The target here is the multi-ubiquitin domain-containing protein from Pseudomonadota, and the site in question is a long helical surface. It sets a binder two problems at once. Along it runs a narrow greasy strip of leucine, valine and alanine, which rewards snug, water-excluding side chains. Crowded around that strip are many glutamates, which reward positive charge and hydrogen bonding and can punish a poorly placed acid. A good binder has to cover the first without neglecting the second. The structures and the outcomes below are both a prediction model's computations; no assay has tested any of them.

Target sequence: MSESDKIEHQLEQALGDLAEVKHELVEAVAEEHRTEAKIETAEHRIEEIAEELAHDSKIKVNGRTRTVEGDEVSFEQVVKLAFPTGPTKPNTKFTVTYRNAAQVPAMDEMDPGQSVKVKRGHNPENETIFNVTETVLS

Starting binder sequence: SRRLERIAISVQSNLATQIKEYPRSKRRYERNKGNPPLSKKQERIIELYEIYIKLSFDILKILDQA

Structure prediction before any mutation:
């Protein structure tokens, strides 16, 4: 057997090994891509279902995150969250403003007796934000 | 030698593909924000890319010497 024949045999074995590695690689990559797609789809479905089933919404009131039931928040609820013991001064009124609400207008002042639809879920980057100020009546 | 030339062209072409795909796959897997960042399957895929690329270069080196 010549040295040329030994080199060709060695090369044929190496090419066989290369083909086997390629086959395993292609199969593994394809399976991983299918799994990644399934996980992403499942995560989106779970998030959608959780938002549909959520009884609570997270909002911000004077910079603090609070939890409320449902997706509608009243003037009185927001004031109670900001000033749980009520007015701190005589002859005052509460002024409530909101932004990033789940309605039109998404930003406005609230009057007593009004309610605002808030964004559902627990995403801290997309919460409805309320500011409550106690103002002295003149 | 004509056969060897066809083999070298095929190996070089496939190697060029895997050299492009290896870093793309690695970056995609590392973006999963896991800790540890890679699963066992993802680690195996990275290993297979590295083995394939190494074997491809070894074969091309043998072909250059022949």
């Amino acid at each position: 057997m010549s040295e040329s024949d030994k080199i060709e045999h060695q090369l044929e074995q190496a090419l066989g090994d290369l083909a086997e590695v390629k086959h395993e690689l292609v199969e593994a990559v394809a399976e991983e891509h299918r799994t990644e797609a399934k996980i992403e789809t499942a995560e989106h479905r779970i998030e959608e279902i959780a938002e549909e089933l959520a009884h609570d919404s997270k909002i911000k009131v004077n910079g603090r995150t609070r939890t409320v039931e449902g997706d509608e928040v009243s003037f009185e609820q927001v004031v109670k969250l900001a000033f749980p013991t009520g007015p701190t001064k005589p002859n005052t009124k509460f002024t409530v403003t909101y932004r990033n609400a789940a309605q039109v207008p998404a930003m406005d002042e609230m009057d007593p007796g009004q309610s605002v639809k808030v964004k559902r879920g627990h995403n801290p980057e997309n919460e409805t934000i309320f500011n409550v100020t106690e103002t002295v009546l003149s | 030698s004509r056969r060897l030339e066809r083999i070298a062209i095929s190996v070089q072409s496939n190697l060029a593909t895997q050299i492009k795909e290896y870093p793309r796959s690695k970056r995609r897997y590392e973006r999963n924000k896991g800790n540890p960042p890679l699963s066992k399957k993802q680690e195996r895929i990275i290993e297979l890319y590295e083995i394939y690329i190494k074997l491809s270069f070894d074969i091309l080196k043998i072909l250059d010497q022949a």

The binder is a 66-residue minibinder, and two of its helices face the target. Helix 2 does most of the work. Its early residues, Q42 and I45, sit near the target's A28, V29 and E32. L48 and Y49 meet L25, then I51 and Y52 meet V21 and L18. L55, I59 and L63 continue down past L18 and L15 to L11. Helix 1 adds I7 against the target's L15, while R28 pairs with E36 and Y29 rests on E32. This starting design is the first baseline.

## Mutant 1: Y49->R + F57->Y

Both mutations fall in binder helix 2. Y49 lay against the target's L25, while F57 had no lasting contact with the target. The first swaps an aromatic ring for a long, positively charged chain; the second only adds a hydroxyl to a ring.

This mutant is expected to be a much weaker binder, so the baseline stayed. R49 still covered L25 and Y57 still touched nothing on the target. Elsewhere, R28 lost its salt bridge with E36 and Y29 left E32. The unreplaced loss of a charge pair may be part of the reason.

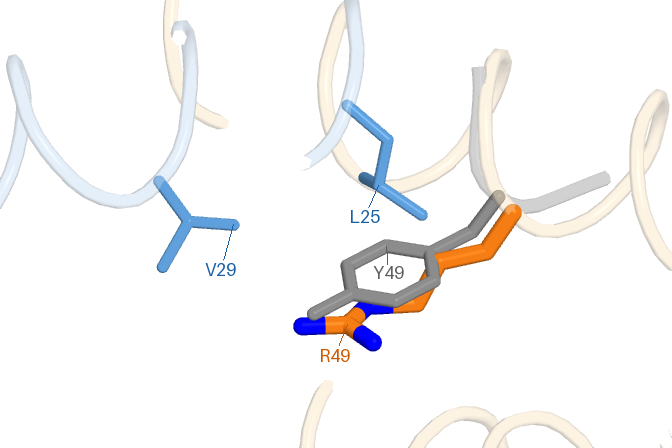
Y49->R on the binder, with the target's L25 and V29; the old side chain is gray, the new one orange and the target's residues blue. Here and below, any dashes link polar atoms that lie close in one sampled model; the description keeps to bonds found in a majority of the models.

## Mutant 2: Q18->H + L55->M

Q18, in helix 1, made only a passing approach to the target's L25. L55, in the middle of helix 2, packed on D17 and L18. Methionine keeps that position hydrophobic but replaces a branched chain with a linear one.

Computed binding went down, and the baseline was kept. Yet M55 held D17 and L18 and even added V21, while H18 stayed as marginal as Q18 had been. The contacts do not explain the drop.

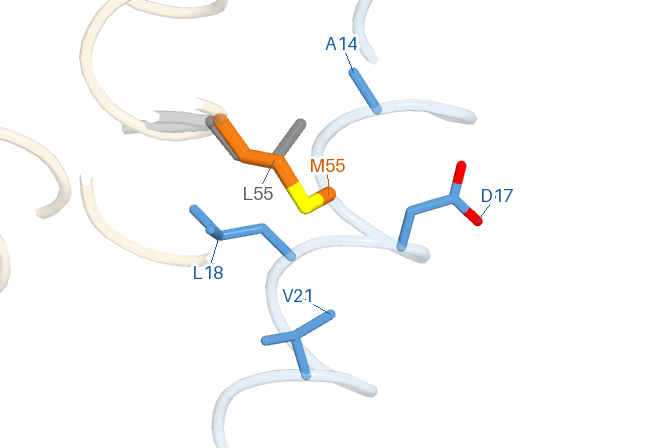
L55->M on the binder, beside the target's A14, D17, L18 and V21.

## Mutant 3: Q42->Y + L48->R

Q42, near the start of helix 2, both packed on and hydrogen-bonded to the target's E32. Two turns or so further along, L48 packed on E24 and L25. The mutations put an aromatic ring at the first position and a positive charge at the second.

The predicted effect was strongly negative, leaving the baseline in place. The model could not place this mutant reliably, so its new contacts cannot be read. One plausible factor is that arginine brought charge to a spot where leucine had been covering greasy L25, even with E24 close by.

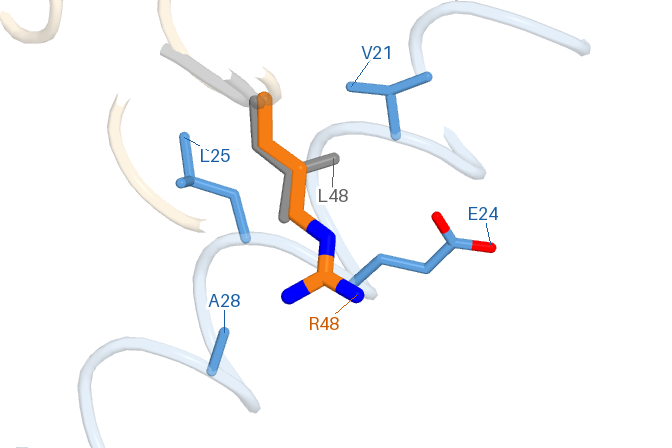
L48->R on the binder, with V21, E24, L25 and A28 of the target.

## Mutant 4: L48->I + L55->F

Here both mutations stayed hydrophobic. L48 packed on the target's E24 and L25, and L55 on D17 and L18. Isoleucine is about leucine's size but branches differently; phenylalanine is larger and aromatic.

In silico, the mutant underperformed the baseline by a wide margin and was dropped. No dependable bound arrangement came out of the model, so there are no contacts to compare. The extra bulk at position 55 may have been hard to fit, though the pair cannot be separated.

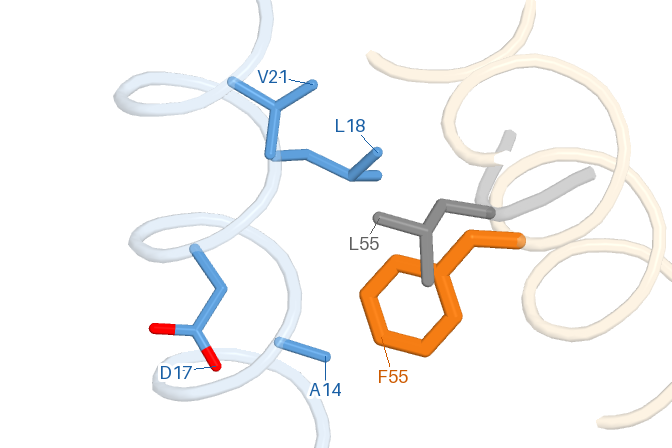
L55->F on the binder, facing the target's A14, D17, L18 and V21.

## Mutant 5: Y49->R + I62->L

Y49->R returned with a different partner. Y49 packed on the target's L25, and I62, near the end of helix 2, only grazed I7 and Q10. Leucine has the same number of carbons as isoleucine in another shape.

Predicted affinity decreased, and the baseline held. R49 kept L25, and L62 now packed on Q10 and L11, while Y29 lost its contact with E32. A gain at one end and a loss at the other do not add up to a clear explanation.

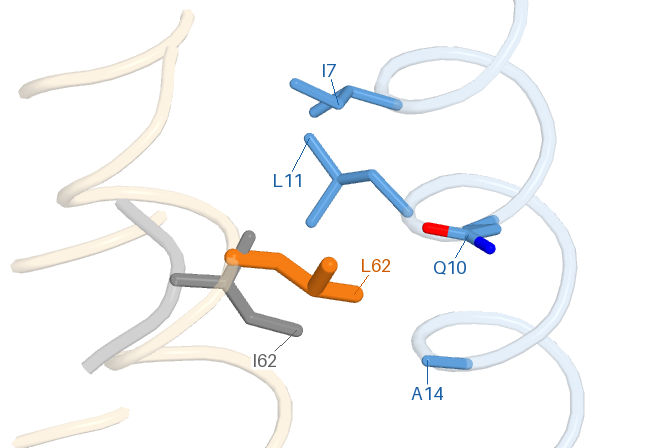
I62->L on the binder, near the target's I7, Q10, L11 and A14.

## Mutant 6: R3->K + I59->V

R3, at the start of helix 1, came near the target's E8 without settling on it. I59, late in helix 2, packed on A14, L15 and L18. Lysine preserves the positive charge, and valine trims one carbon from isoleucine.

The computed outcome was about level with the baseline, which was therefore left unchanged. K3 had no lasting contact, and V59 reached only A14. The shorter side chain probably accounts for the narrower footprint, but that footprint did not carry a clear predicted cost.

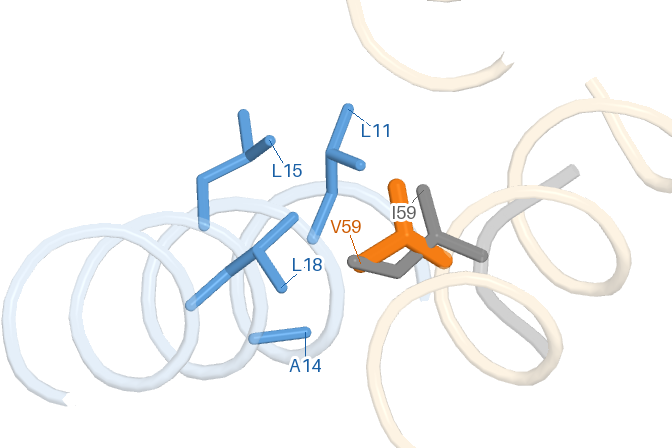
I59->V on the binder, with L11, A14, L15 and L18 of the target.

## Mutant 7: L48->M + L63->F

L48 packed on the target's E24 and L25. L63, near the far end of helix 2, packed on L11. One mutation makes the side chain linear, the other makes it larger and aromatic.

This mutant is expected to be a far weaker binder, and the baseline was retained. Its placement on the target was too uncertain to interpret. Phenylalanine's added size beside L11 could be a problem, but L48->M was changed at the same time and may matter as much.

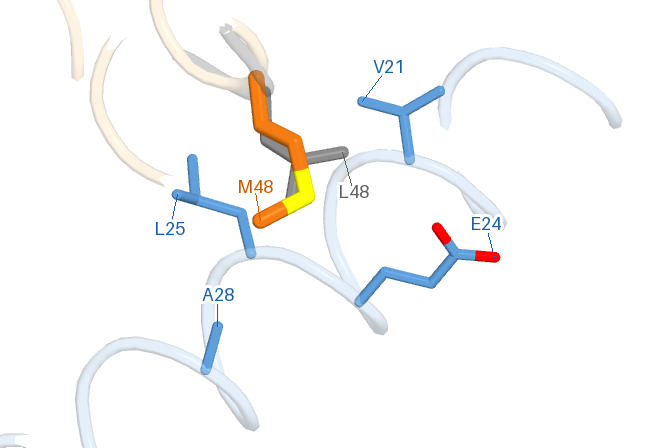
L48->M on the binder, with the target's V21, E24, L25 and A28.

## Mutant 8: I45->Y + I51->W

I45 packed on the target's A28, V29 and E32, and I51 packed on V21. Both are in helix 2, and both mutations exchanged a compact aliphatic chain for a large aromatic one.

Computed binding went down sharply, so the baseline did not move. Once again the model gave no trustworthy arrangement. The likeliest reading is one of size: two bulky rings may not fit where isoleucines had packed closely.

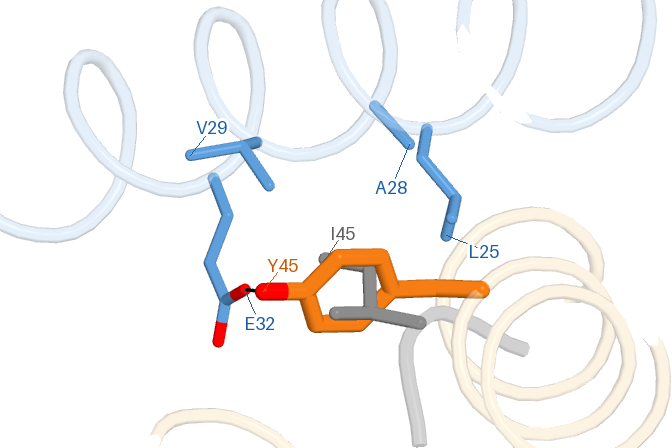
I45->Y on the binder, beside L25, A28, V29 and E32 of the target.

## Mutant 9: K41->I + Y52->F

K41, near the start of helix 2, came close to the target's E32 without a firm contact. Y52, further along, packed on L18, V21 and K22. The first mutation trades positive charge for a greasy side chain in acidic surroundings; the second removes only a hydroxyl.

The mutant outperformed the baseline in silico and became the new baseline, carrying both mutations forward. I41 packed on E31, E32 and T35, and F52 kept all three of its predecessor's contacts. L38 now packed on T35 and E36, and R28 switched its salt bridge from E36 to E32, though Y29 lost E32. The added hydrophobic packing probably helped, but the two mutations were never tested apart.

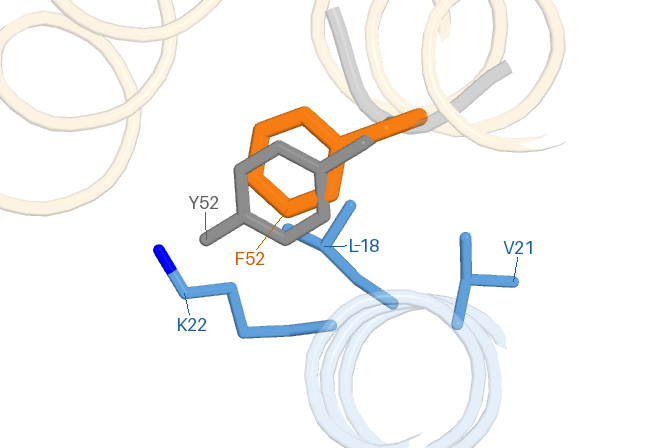
Y52->F on the binder, over the target's L18, V21 and K22.

## Mutant 10: N35->L + I62->T

N35 sits in the loop between the helices, where it barely met the target's I39. In the new baseline, I62 packed on Q10. Leucine makes the loop position greasy; threonine makes position 62 smaller and more polar.

The predicted effect was strongly negative, and the baseline remained. The bound arrangement could not be trusted, so the new side chains' contacts are unknown. Lost hydrophobic surface at position 62 is one possible cause.

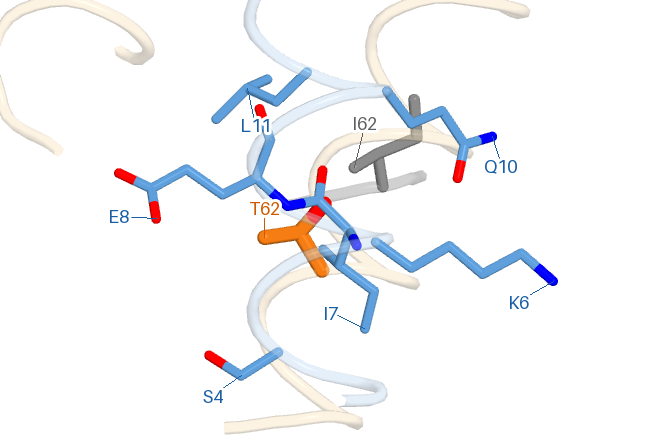
I62->T on the binder, laid onto the earlier design's pose, with the target's S4, K6, I7, E8, Q10 and L11.

## Mutant 11: P37->E + L55->I

P37, at the beginning of helix 2, had no steady contact with the target. L55 packed on D17 and L18. The mutations placed a negative charge at the first position and reshaped the hydrophobic chain at the second.

No clear change in binding was predicted, so the baseline stayed. E37 packed on the target's T35 and formed a salt bridge with its K38, while I55 kept both of leucine's contacts. Isoleucine's similar size may be why position 55 kept its footprint; the new charge pair brought no visible predicted gain.

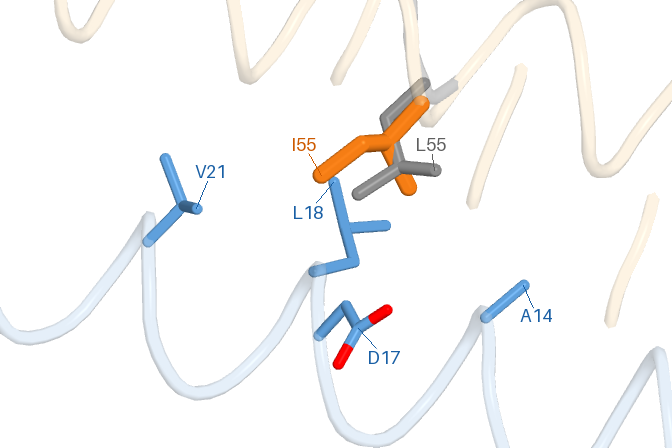
L55->I on the binder, with A14, D17, L18 and V21 of the target.

## Mutant 12: V11->W + I41->A

V11, in helix 1, lightly approached the target's L15 and L18. I41, introduced with the current baseline, packed on E31, E32 and T35. One mutation adds a very large aromatic ring, while the other strips a side chain to a single methyl.

In silico, this mutant fell far short of the baseline and was not carried forward. No reliable arrangement was available for comparison. Alanine's small size would leave less surface to pack at position 41, though tryptophan's bulk could equally be to blame.

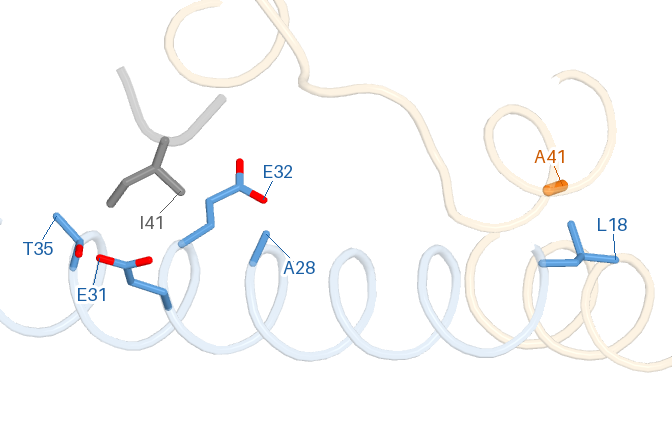
I41->A on the binder, laid onto the earlier design's pose, near L18, A28, E31, E32 and T35 of the target.

## Mutant 13: L4->F + R44->W

L4, early in helix 1, lightly touched the target's L11. R44, in helix 2, held a salt bridge with E24. Phenylalanine enlarges a greasy side chain; tryptophan replaces a positive charge with an uncharged aromatic ring.

Predicted affinity decreased by a large amount, and the baseline was unchanged. The model was unsure how this mutant would sit. Tryptophan cannot supply the charge that had paired with E24, which may have contributed.

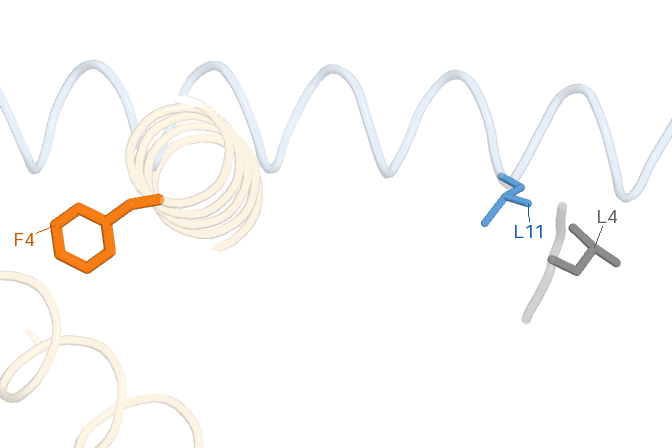
L4->F on the binder, laid onto the earlier design's pose, with the target's L11.

## Mutant 14: I45->V + Y49->I

I45 packed on the target's A28, V29 and E32, and Y49 on L25. Both mutations kept the surface hydrophobic while shrinking it, by one carbon at position 45 and by an entire ring at 49.

This is expected to be a much weaker binder than the baseline, which was kept. Its contacts could not be assigned with confidence. Less greasy surface over this stretch is a reasonable suspicion, without showing which mutation mattered more.

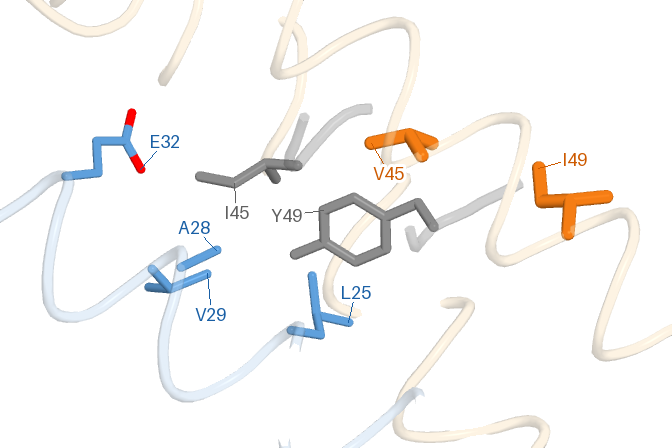
I45->V and Y49->I on the binder, laid onto the earlier design's pose, with L25, A28, V29 and E32 of the target.

## Mutant 15: I41->S + F52->E

I41 packed on the target's E31, E32 and T35, and F52 on L18, V21 and K22. Both greasy side chains gave way to polar ones, with a negative charge at position 52 near the target's lysine.

Computed binding went down, and the baseline held. S41 hydrogen-bonded to E32, and E52 formed a salt bridge with K22 while still touching L18. L55 gained V21, but R28 lost its salt bridge with E32, and L38 lost T35 and E36. The new polar contacts apparently did not make up for the lost hydrophobic surface and charge pairing.

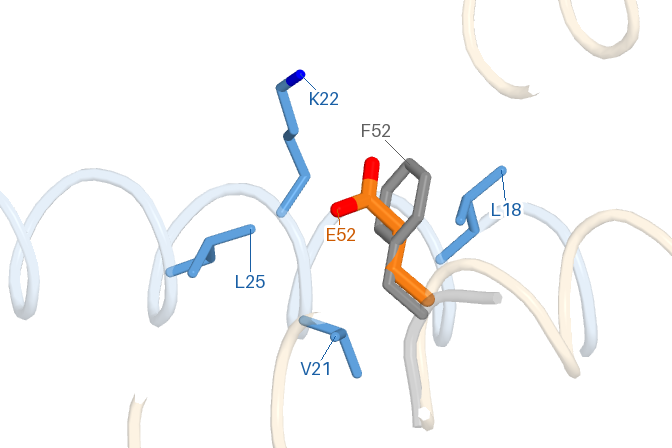
F52->E on the binder, beside the target's L18, V21, K22 and L25.

## Mutant 16: R6->E + A8->M

Both mutations lie in helix 1, at positions without steady target contact. R6->E reverses a charge, and A8->M lengthens a small hydrophobic side chain.

The mutant underperformed the baseline in silico and was set aside. Neither new residue touched the target, so direct contacts offer no explanation. Swapping positive for negative charge near such an acidic surface might be unfavorable even at a distance, but that remains a guess.

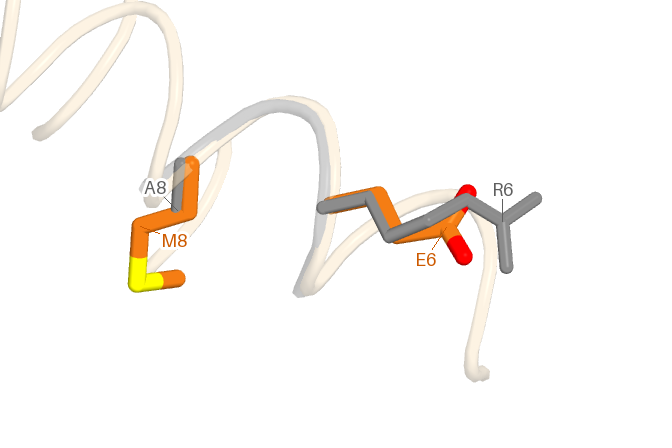
R6->E and A8->M on the binder, with no target residue close enough to be drawn.

## Mutant 17: Y49->R + A66->L

Y49->R appeared once more, now on a baseline containing I41 and F52. Y49 packed on the target's L25. A66, the binder's last residue, sat in the terminal loop and touched nothing. Leucine gives that end a larger greasy side chain.

This mutant is expected to be a stronger binder, and it became the new baseline with both mutations. R49 again packed on L25, and L66 packed on I7 and E8. The extra hydrophobic contact at the chain's end is a likely contributor, but A66->L was not tested alone.

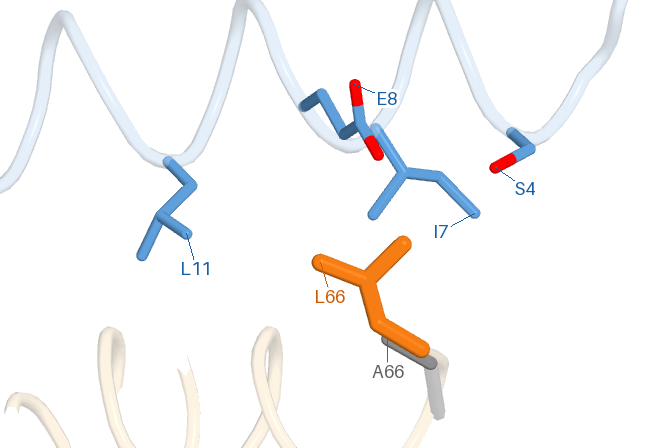
A66->L on the binder, with the target's S4, I7, E8 and L11.

## Mutant 18: P37->E + L55->I

This pair had been tried before, and was now placed on the baseline carrying R49 and L66. P37 had no steady target contact, and L55 packed on D17 and L18.

Binding was again predicted to be about the same, so the baseline was retained. E37 packed on T35 and paired with the target's K38, and I55 held D17 and L18. As before, similar hydrophobic size may explain the unchanged footprint at position 55.

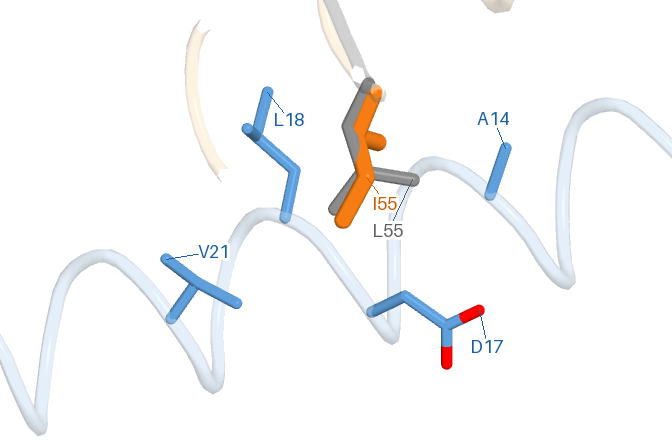
L55->I on the binder, with A14, D17, L18 and V21 of the target.

## What this target wants from a binder

The best design overall was the one that introduced R49 and L66. It differs from the start by K41->I, Y49->R, Y52->F and A66->L, and is predicted to bind far better.

Final binder sequence: SRRLERIAISVQSNLATQIKEYPRSKRRYERNKGNPPLSKIQERIIELREIFIKLSFDILKILDQL

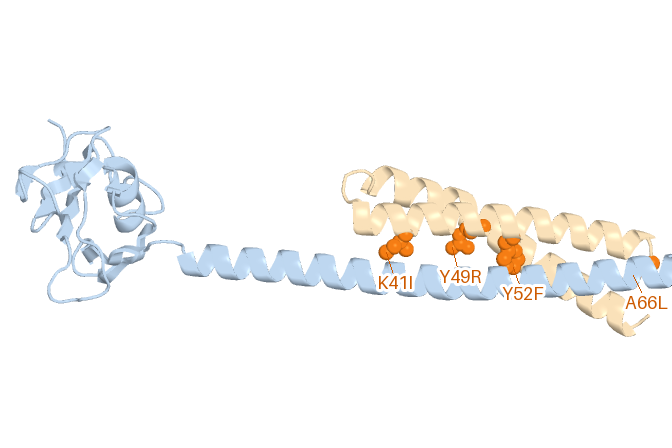
The whole final complex, with the target in pale blue, the binder in pale orange and the side chains that differ from the start as orange spheres.

The predictions favor a continuous hydrophobic face along helix 2. In the final model, I45 covers A28 and V29, L48 covers L25, I51 covers V21, and F52 covers L18 and V21. L55, I59 and L63 carry the strip on to L11, and L66 extends contact to I7. Every mutant that changed I45 or L48 was predicted to be much weaker, so keeping both is the safer choice, although each change had a partner. Position 55 accepted leucine or isoleucine; the mutants with methionine or phenylalanine there fared worse. Valine at 59 looked tolerable.

At position 41, near the glutamates, isoleucine was in the better design, while mutants with alanine or serine lost ground. Position 52 seems to suit an aromatic, hydrophobic side chain better than an acid, even with K22 nearby. Arginine at 49 is harder to judge: it appeared in two weaker mutants and one stronger one, always with a partner.

Charge works best at the edges. In the final model R28 pairs with E32 and R3 with E12, while Q42 hydrogen-bonds to E32. What the predictions advise against is oversized aromatics in the tightly packed strip, polar replacements for its greasy side chains, and new contacts pursued for their own sake, since several mutants gained contacts without any predicted benefit.